# Side-chain replacements in a minibinder against a MarR-type protein

The target is an HTH marR-type domain-containing protein from Alphaproteobacteria.

Target sequence: MAGEDLSPTQYAALATILRYGEVSQNHLGRLTAMDPSTISIVVRKLLKQGLIKRSNSDTDQRLTIITLTDAGAHYTLERLERSMEVGQRLLSPLSPEEQATLLELLHRIGSED

Starting binder: MLSRRERARRVFEALRPVFEEAAKNLDPDERVGLAFFWADIAAEAGGGPDPVEFLPEAFRVLR

The two are predicted to dock like this:
């Protein structure tokens, strides 16, 4: 664990790739709100660590895409477990009934105007 | 009638102060998860557009 932790920036990039399967480097930067120089550094580090790989898109051979390696997916899933619980903790002061009511009210905001 | 995207945007913005406050008590990894949660709940409440639209702003705000 110690000395092998992903930085938060690296984790954000990996989690985003995991969510969307494959992305270009520029698209990944936009999704994670990283400027081009920052995402370039992150991608180079992740490539060197063997956590991602580059390939050409099957639909456009000129388009370079980024995907997770098996190691990248493993590392990401280990961190994702804790990260996914943050929403539960945010809602934990509310009873199950109050949580259901909150979600219903949010849905009405999205539906009614 | 608002589109699903427009409805989700309304929810996303309404929740901004809640998520900004919640992030103050979280470590950086948890903030990544919170960004995904914010984008997901906004998309769900708006009727199911892809949460990808909100993710950049969620990361920017909570980072």
């Amino acid at each position: 664990m110690a000395g092998e932790d992903l930085s938060p920036t690296q984790y954000a990039a990996l989690a985003t790739i995991l969510r969307y399967g494959e992305v270009s480097q520029n698209h990944l930067g936009r999704l994670t709100a990283m400027d081009p120089s920052t995402i370039s550094i992150v991608v180079r580090k992740l490539l060197k660590q063997g956590l991602i790989k580059r390939s050409n898109s099957d639909t456009d051979q000129r388009l370079t895409i980024i995907t997770l390696t098996d190691a990248g997916a493993h590392y990401t899933l280990e961190r994702l477990e804790r990260s996914m619980e943050v929403g539960q903790r945010l809602l934990s002061p509310l009873s199950p009934e109050e949580q259901a009511t909150l979600l219903e009210l949010l849905h009405r905001i999205g539906s009614e105007d | 009638m608002l589109s699903r995207r427009e409805r989700a945007r309304r929810v996303f913005e309404a929740l901004r102060p809640v998520f900004e406050e919640a992030a103050k008590n979280l470590d950086p990894d948890e903030r990544v998860g919170l960004a995904f949660f914010w984008a997901d709940i906004a998309a769900e409440a708006g009727g199911g557009p892809d949460p990808v639209e909100f993710l950049p702003e969620a990361f920017r705000v909570l980072r």

All structures and outcomes here are computed predictions, and no affinity has been measured.

## D29->E + G33->A + W38->Y

Binder D29 lies against target Y11 and forms salt bridges with target R79 and R82. G33 grazes target S83 and V86, while W38 has no lasting contact.

The predicted effect on affinity is detrimental, so the starting design remains the baseline. E29 keeps Y11 and R79 but loses R82, A33 presses on S83, and Y38 stays clear of the target. No single replacement can be blamed.

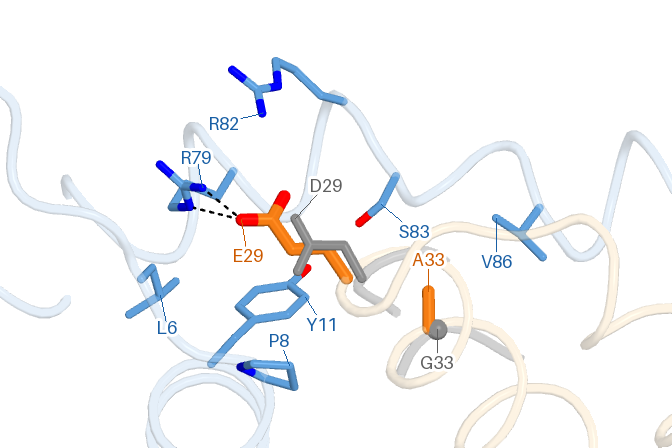
D29->E and G33->A near target Y11, R79, R82 and S83, with old side chains gray, new ones orange and target residues blue. These views use one predicted model apiece and draw its polar contacts as dashes; the text follows the consensus of the predictions, so the two can differ.

## D29->E + G33->A

This candidate replaces the same arginine-binding aspartate and neighboring glycine, leaving W38 alone.

Grafting the pair onto the baseline loosens its predicted grip, so the setback does not require Y38. E29 again pairs only with target R79, and A33 meets target S83. Farther off, binder V11 loses target L106, and A45 loses its hydrogen bond to target H107. The added methyl at 33 may nudge the helix out of place.

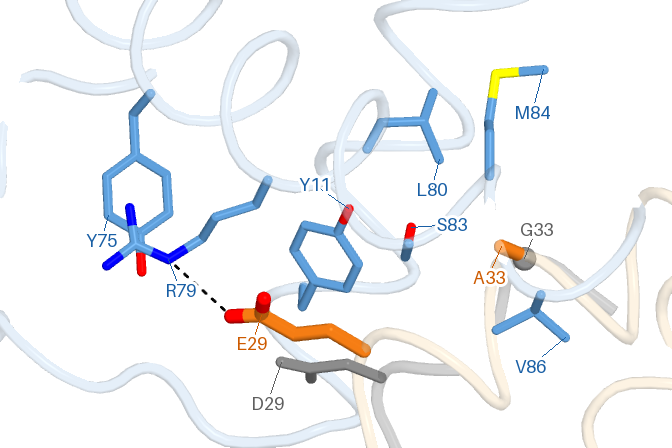
D29->E and G33->A with target Y11, R79, S83 and V86.

## R7->A + I41->H

Binder R7 rests against target G110, and I41 against target L106.

The model suggests that these replacements hinder recognition. A7 still reaches G110, but H41 finds no steady partner. A polar imidazole is plausibly a poor match for leucine, though shortening R7 may also cost something.

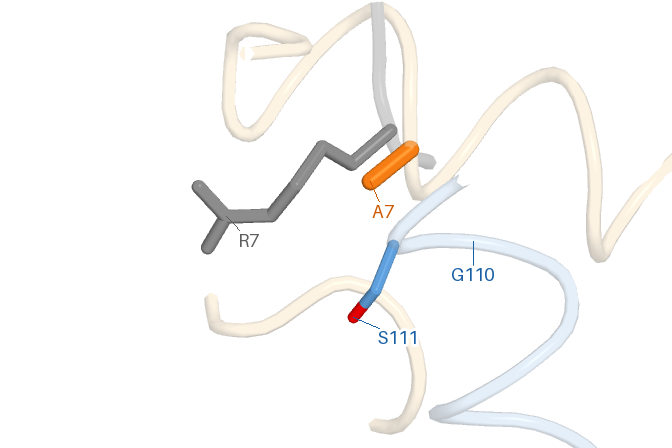
R7->A beside target G110 and S111.

## A45->S + F59->L

Binder A45 touches target L106 and makes a backbone hydrogen bond with target H107. F59 lies against target A12 and T32.

Binding-wise, this variant is predicted to be severely impaired. S45 preserves the alanine's contacts, whereas L59 disengages and binder D29 loses target Y11. The missing aromatic ring is the likelier cause.

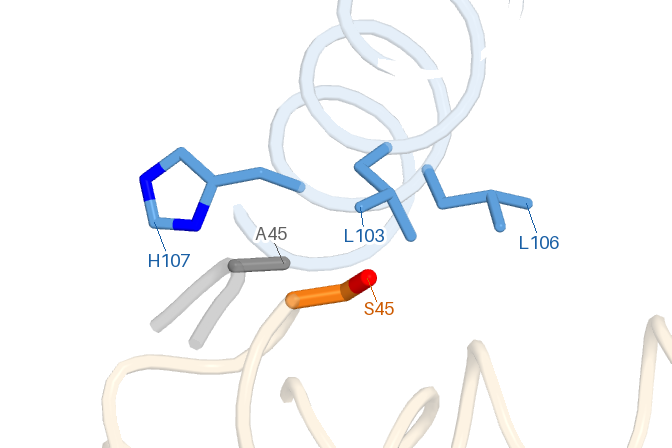
A45->S with target L103, L106 and H107.

## E30->W + F37->Y

Binder E30 forms a salt bridge with target R89, and F37 nestles among target G87, L90 and L91.

These replacements make predicted binding weaker. W30 spreads over target R82, S83 and V86 but gives up the charge pair. Y37 keeps only G87, perhaps because its hydroxyl suits the leucine patch poorly. Binder I41 also slips off target L106.

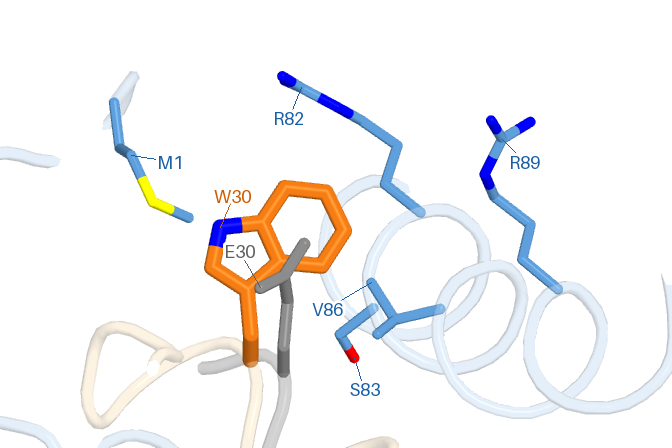
E30->W with target R82, S83, V86 and R89.

## E30->L + F36->M

Binder E30, the partner of target R89, is replaced along with F36, which covers target A15 and R19.

The combination is a predicted loss for binding. M36 keeps the ring's partners, and L30 touches target R82 and V86, but contacts with target Y11, L91 and L106 drop away elsewhere. Nonpolar contact at 30 seems a poor trade for the salt bridge.

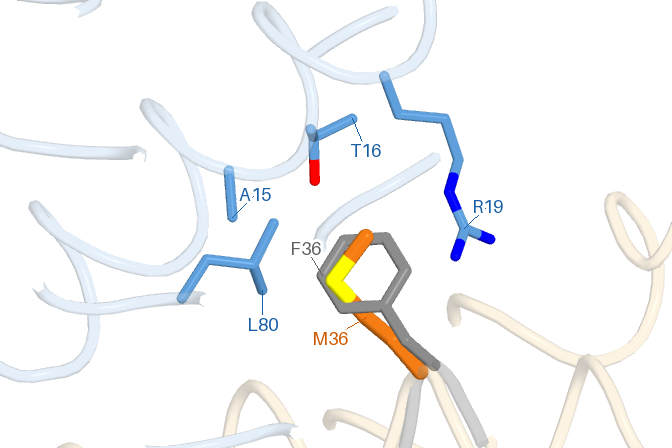
F36->M with target A15, T16 and R19.

## R10->L + F59->I

Binder R10 only brushes target I109 and D113, while F59 sits against target A12 and T32.

The computed effect on affinity is strongly detrimental. The model cannot place this candidate reliably, so there are no new contacts to read. Position 59 is again a suspect, although R10->L could contribute.

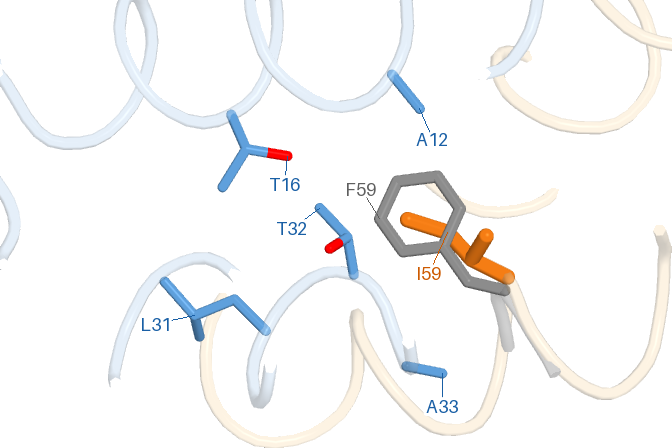
F59->I, laid onto the baseline's pose, near target A12, L31 and T32.

## D29->E + V52->S

Binder D29 engages target Y11, R79 and R82. V52, in the third helix, touches target Y20 and L31.

Adding these replacements improves the predicted grip, and both enter the baseline. E29 lies along Y11 and R79, keeping the R79 salt bridge, while S52 retains only Y20. Binder F36 gains target T16, and F59 gains L31.

Those gains also appeared with D29->E + G33->A, so contacts alone don't explain the difference. The comparison does suggest that A33 was the earlier liability, or that S52 helps.

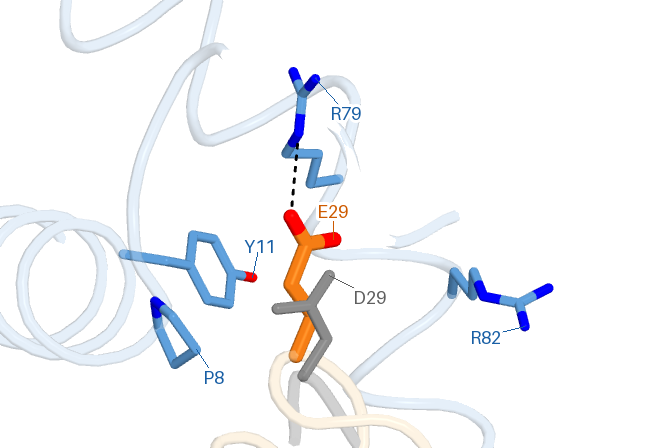
D29->E with target P8, Y11, R79 and R82.

## G33->A + I41->L

In the new baseline, binder G33 skims target S83, and I41 contacts target L106.

The model suggests that this pair greatly hinders recognition. L41 keeps L106, and A33 meets S83 and target V86, but binder L26 loses V86 and S52 loses target Y20. The helices may approach too closely at 33 to fit even a methyl comfortably, though L41 is not cleared.

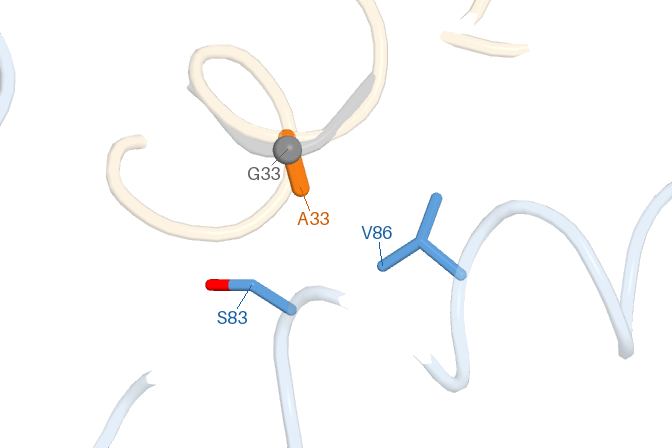
G33->A facing target S83 and V86.

## E29->M + F59->V

Binder E29 touches target Y11 and pairs with target R79. F59 now spans target A12, L31 and T32.

Predicted binding is badly impaired in this variant. M29 keeps Y11 without the salt bridge, V59 hardly reaches T32, and binder E30 loses its pairing with target R82. New hydrogen bonds to target Y20 and E112 apparently cannot make up for the lost charge and ring.

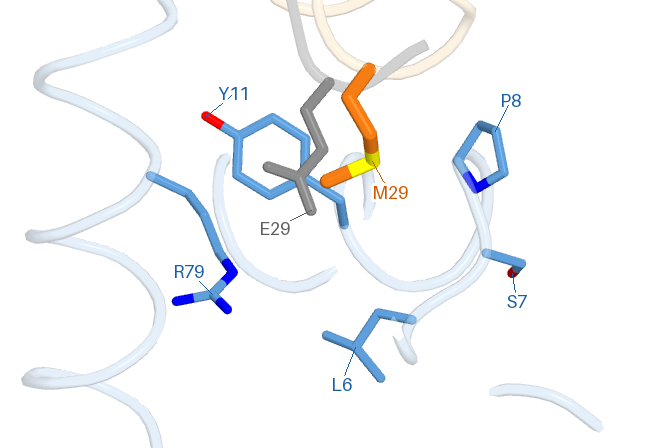
E29->M with target P8, Y11 and R79.

## L15->M + F19->I + P56->R

Binder L15, F19 and P56 lean on target L106, L90 and L31, respectively.

Together the replacements make modelled binding weaker. M15 holds L106, but I19 only grazes L90. R56 trades L31 for target R30 and A33, and binder S52 loses target Y20. Thinner hydrophobic contact is a plausible cause, as is placing one arginine beside another.

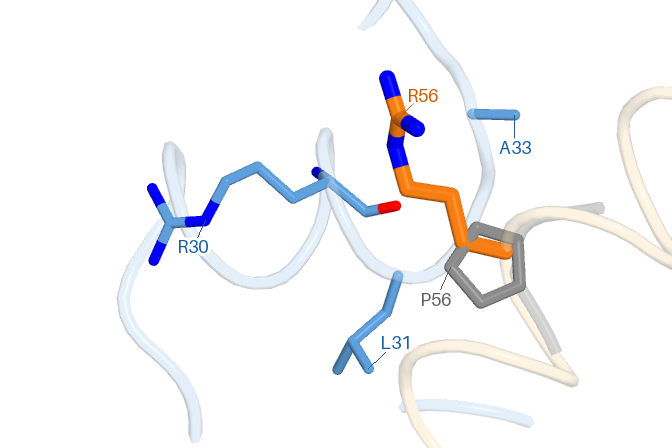
P56->R with target R30, L31 and A33.

## L2->P + W38->Y + F54->I

Binder L2 contacts target G110. Neither W38 nor F54 has a steady partner on the target.

This set is a predicted gain for binding, and all three replacements join the baseline. P2 lightly brushes target G110, S111 and D113, while Y38 and I54 stay off the interface. Binder R10 gains hydrogen bonds to the backbone of target G110 and E112. The replacements may act indirectly, by settling the binder's N-terminus or internal packing, but none is isolated.

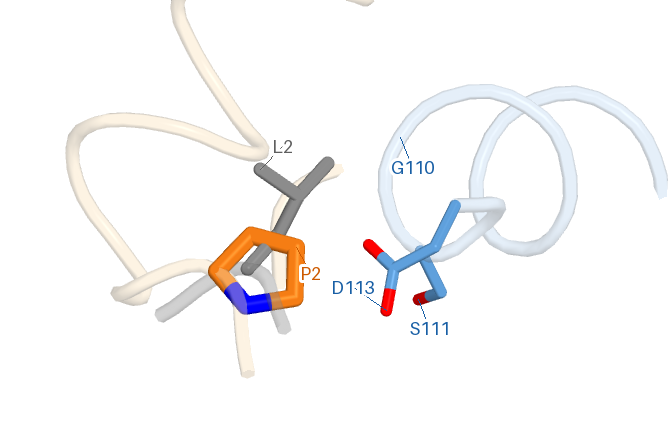
L2->P near target G110, S111 and D113.

## P2->S + L34->K + P51->E

Binder L34 sits against target V86. P2 grazes the target's C-terminal end, and P51 grazes target R19 and Y20.

The expected effect on affinity is heavily detrimental, and no trustworthy binding pose emerges. A charged lysine facing valine is chemically the most suspicious change, though removing the prolines could also loosen the fold.

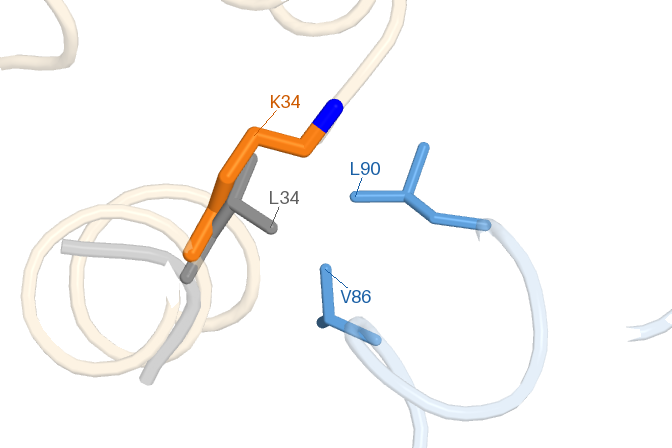
L34->K near target V86 and L90.

## G33->Q + R60->W

Binder G33 makes glancing contact with target S83, M84 and V86, and R60 rests on target A33.

Grafting these onto the baseline loosens the computed grip. Q33 reaches target L80 and S83, while W60 scarcely meets target A33. Binder E30 loses V86, and R63 loses its hydrogen bonds to the backbone of target T32 and A33. Added bulk at either site may displace useful neighbors.

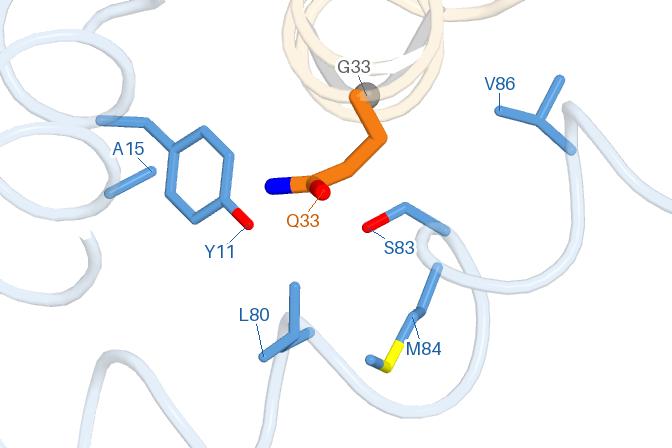
G33->Q with target L80, S83, M84 and V86.

## E29->Q + R63->H

In this baseline, binder E29 touches target Y11 and pairs with both target R79 and R82. R63 hydrogen-bonds to the backbone of target T32 and A33.

The model suggests that these replacements sharply hinder recognition. Q29 keeps Y11 but no salt bridge, and the shorter H63 disengages. Glutamine nearly matches glutamate in shape, so charge probably matters at 29, although the loss at 63 could weigh as much.

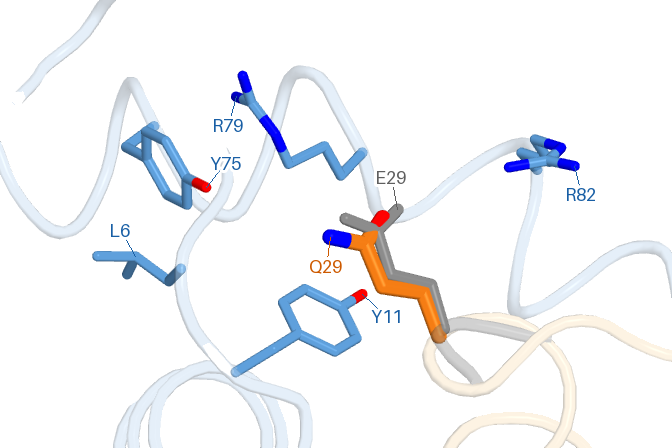
E29->Q with target Y11, R79 and R82.

## R7->N + E30->Q + F59->W

Binder R7 touches target G110 and S111. E30 contacts target V86 and pairs with target R82 and R89, while F59 covers target A12, L31 and T32.

For binding, this variant is predicted to be greatly impaired. N7 keeps only G110, Q30 stays against R82 and V86 without salt bridges, and binder R10 loses its hydrogen bond to target E112. W59 retains A12 and T32 and hydrogen-bonds to the L31 backbone, so the lost charge at 30 may matter more than the larger ring.

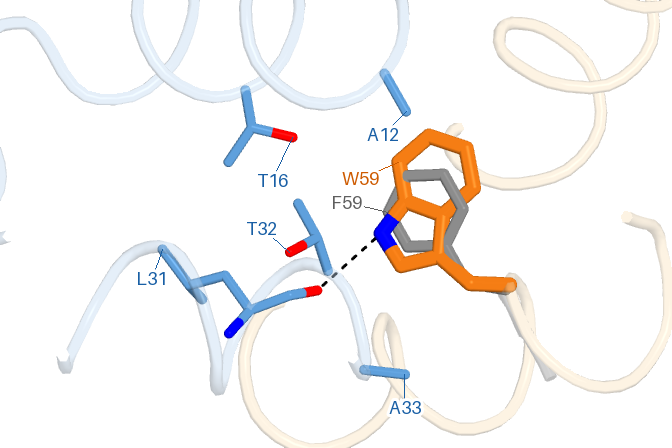
F59->W with target A12, L31 and T32.

## What this target wants from a binder

The best design carries L2->P + D29->E + W38->Y + V52->S + F54->I and is predicted to bind far better than the start, with a confidently modelled interface.

Final binder: MPSRRERARRVFEALRPVFEEAAKNLDPEERVGLAFFYADIAAEAGGGPDPSEILPEAFRVLR

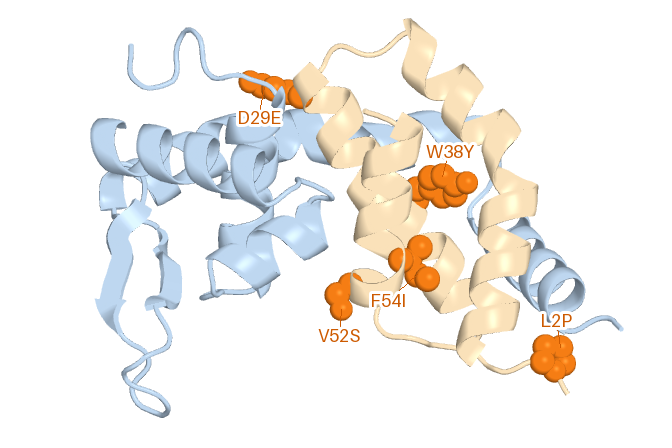
The final complex, with the target pale blue, the binder pale orange and the replaced side chains as orange spheres.

The predictions favor acidic side chains on the binder's second helix, facing the target's arginines: E29 with R79 and R82, and E30 with R82 and R89. Every candidate that neutralizes either glutamate position fares worse. Binder D27 and D40, never replaced, also pair with target R82 and R19.

They favor hydrophobic contact alongside those charges, with binder L15 on target L106, F19 on L90, L34 on V86, F36 on A15 and F37 on L91. Binder position 59 appears to want phenylalanine against target A12, L31 and T32, since every candidate with another residue there falls far behind. At the edges, the favored design uses binder R10 and R63 to hydrogen-bond to the target's backbone.

The things to avoid, as modelled, are any side chain in place of binder G33, polar groups facing the target's hydrophobic patches, and trading a salt bridge for extra bulk. Because replacements always come in groups here, each positional preference is an inference.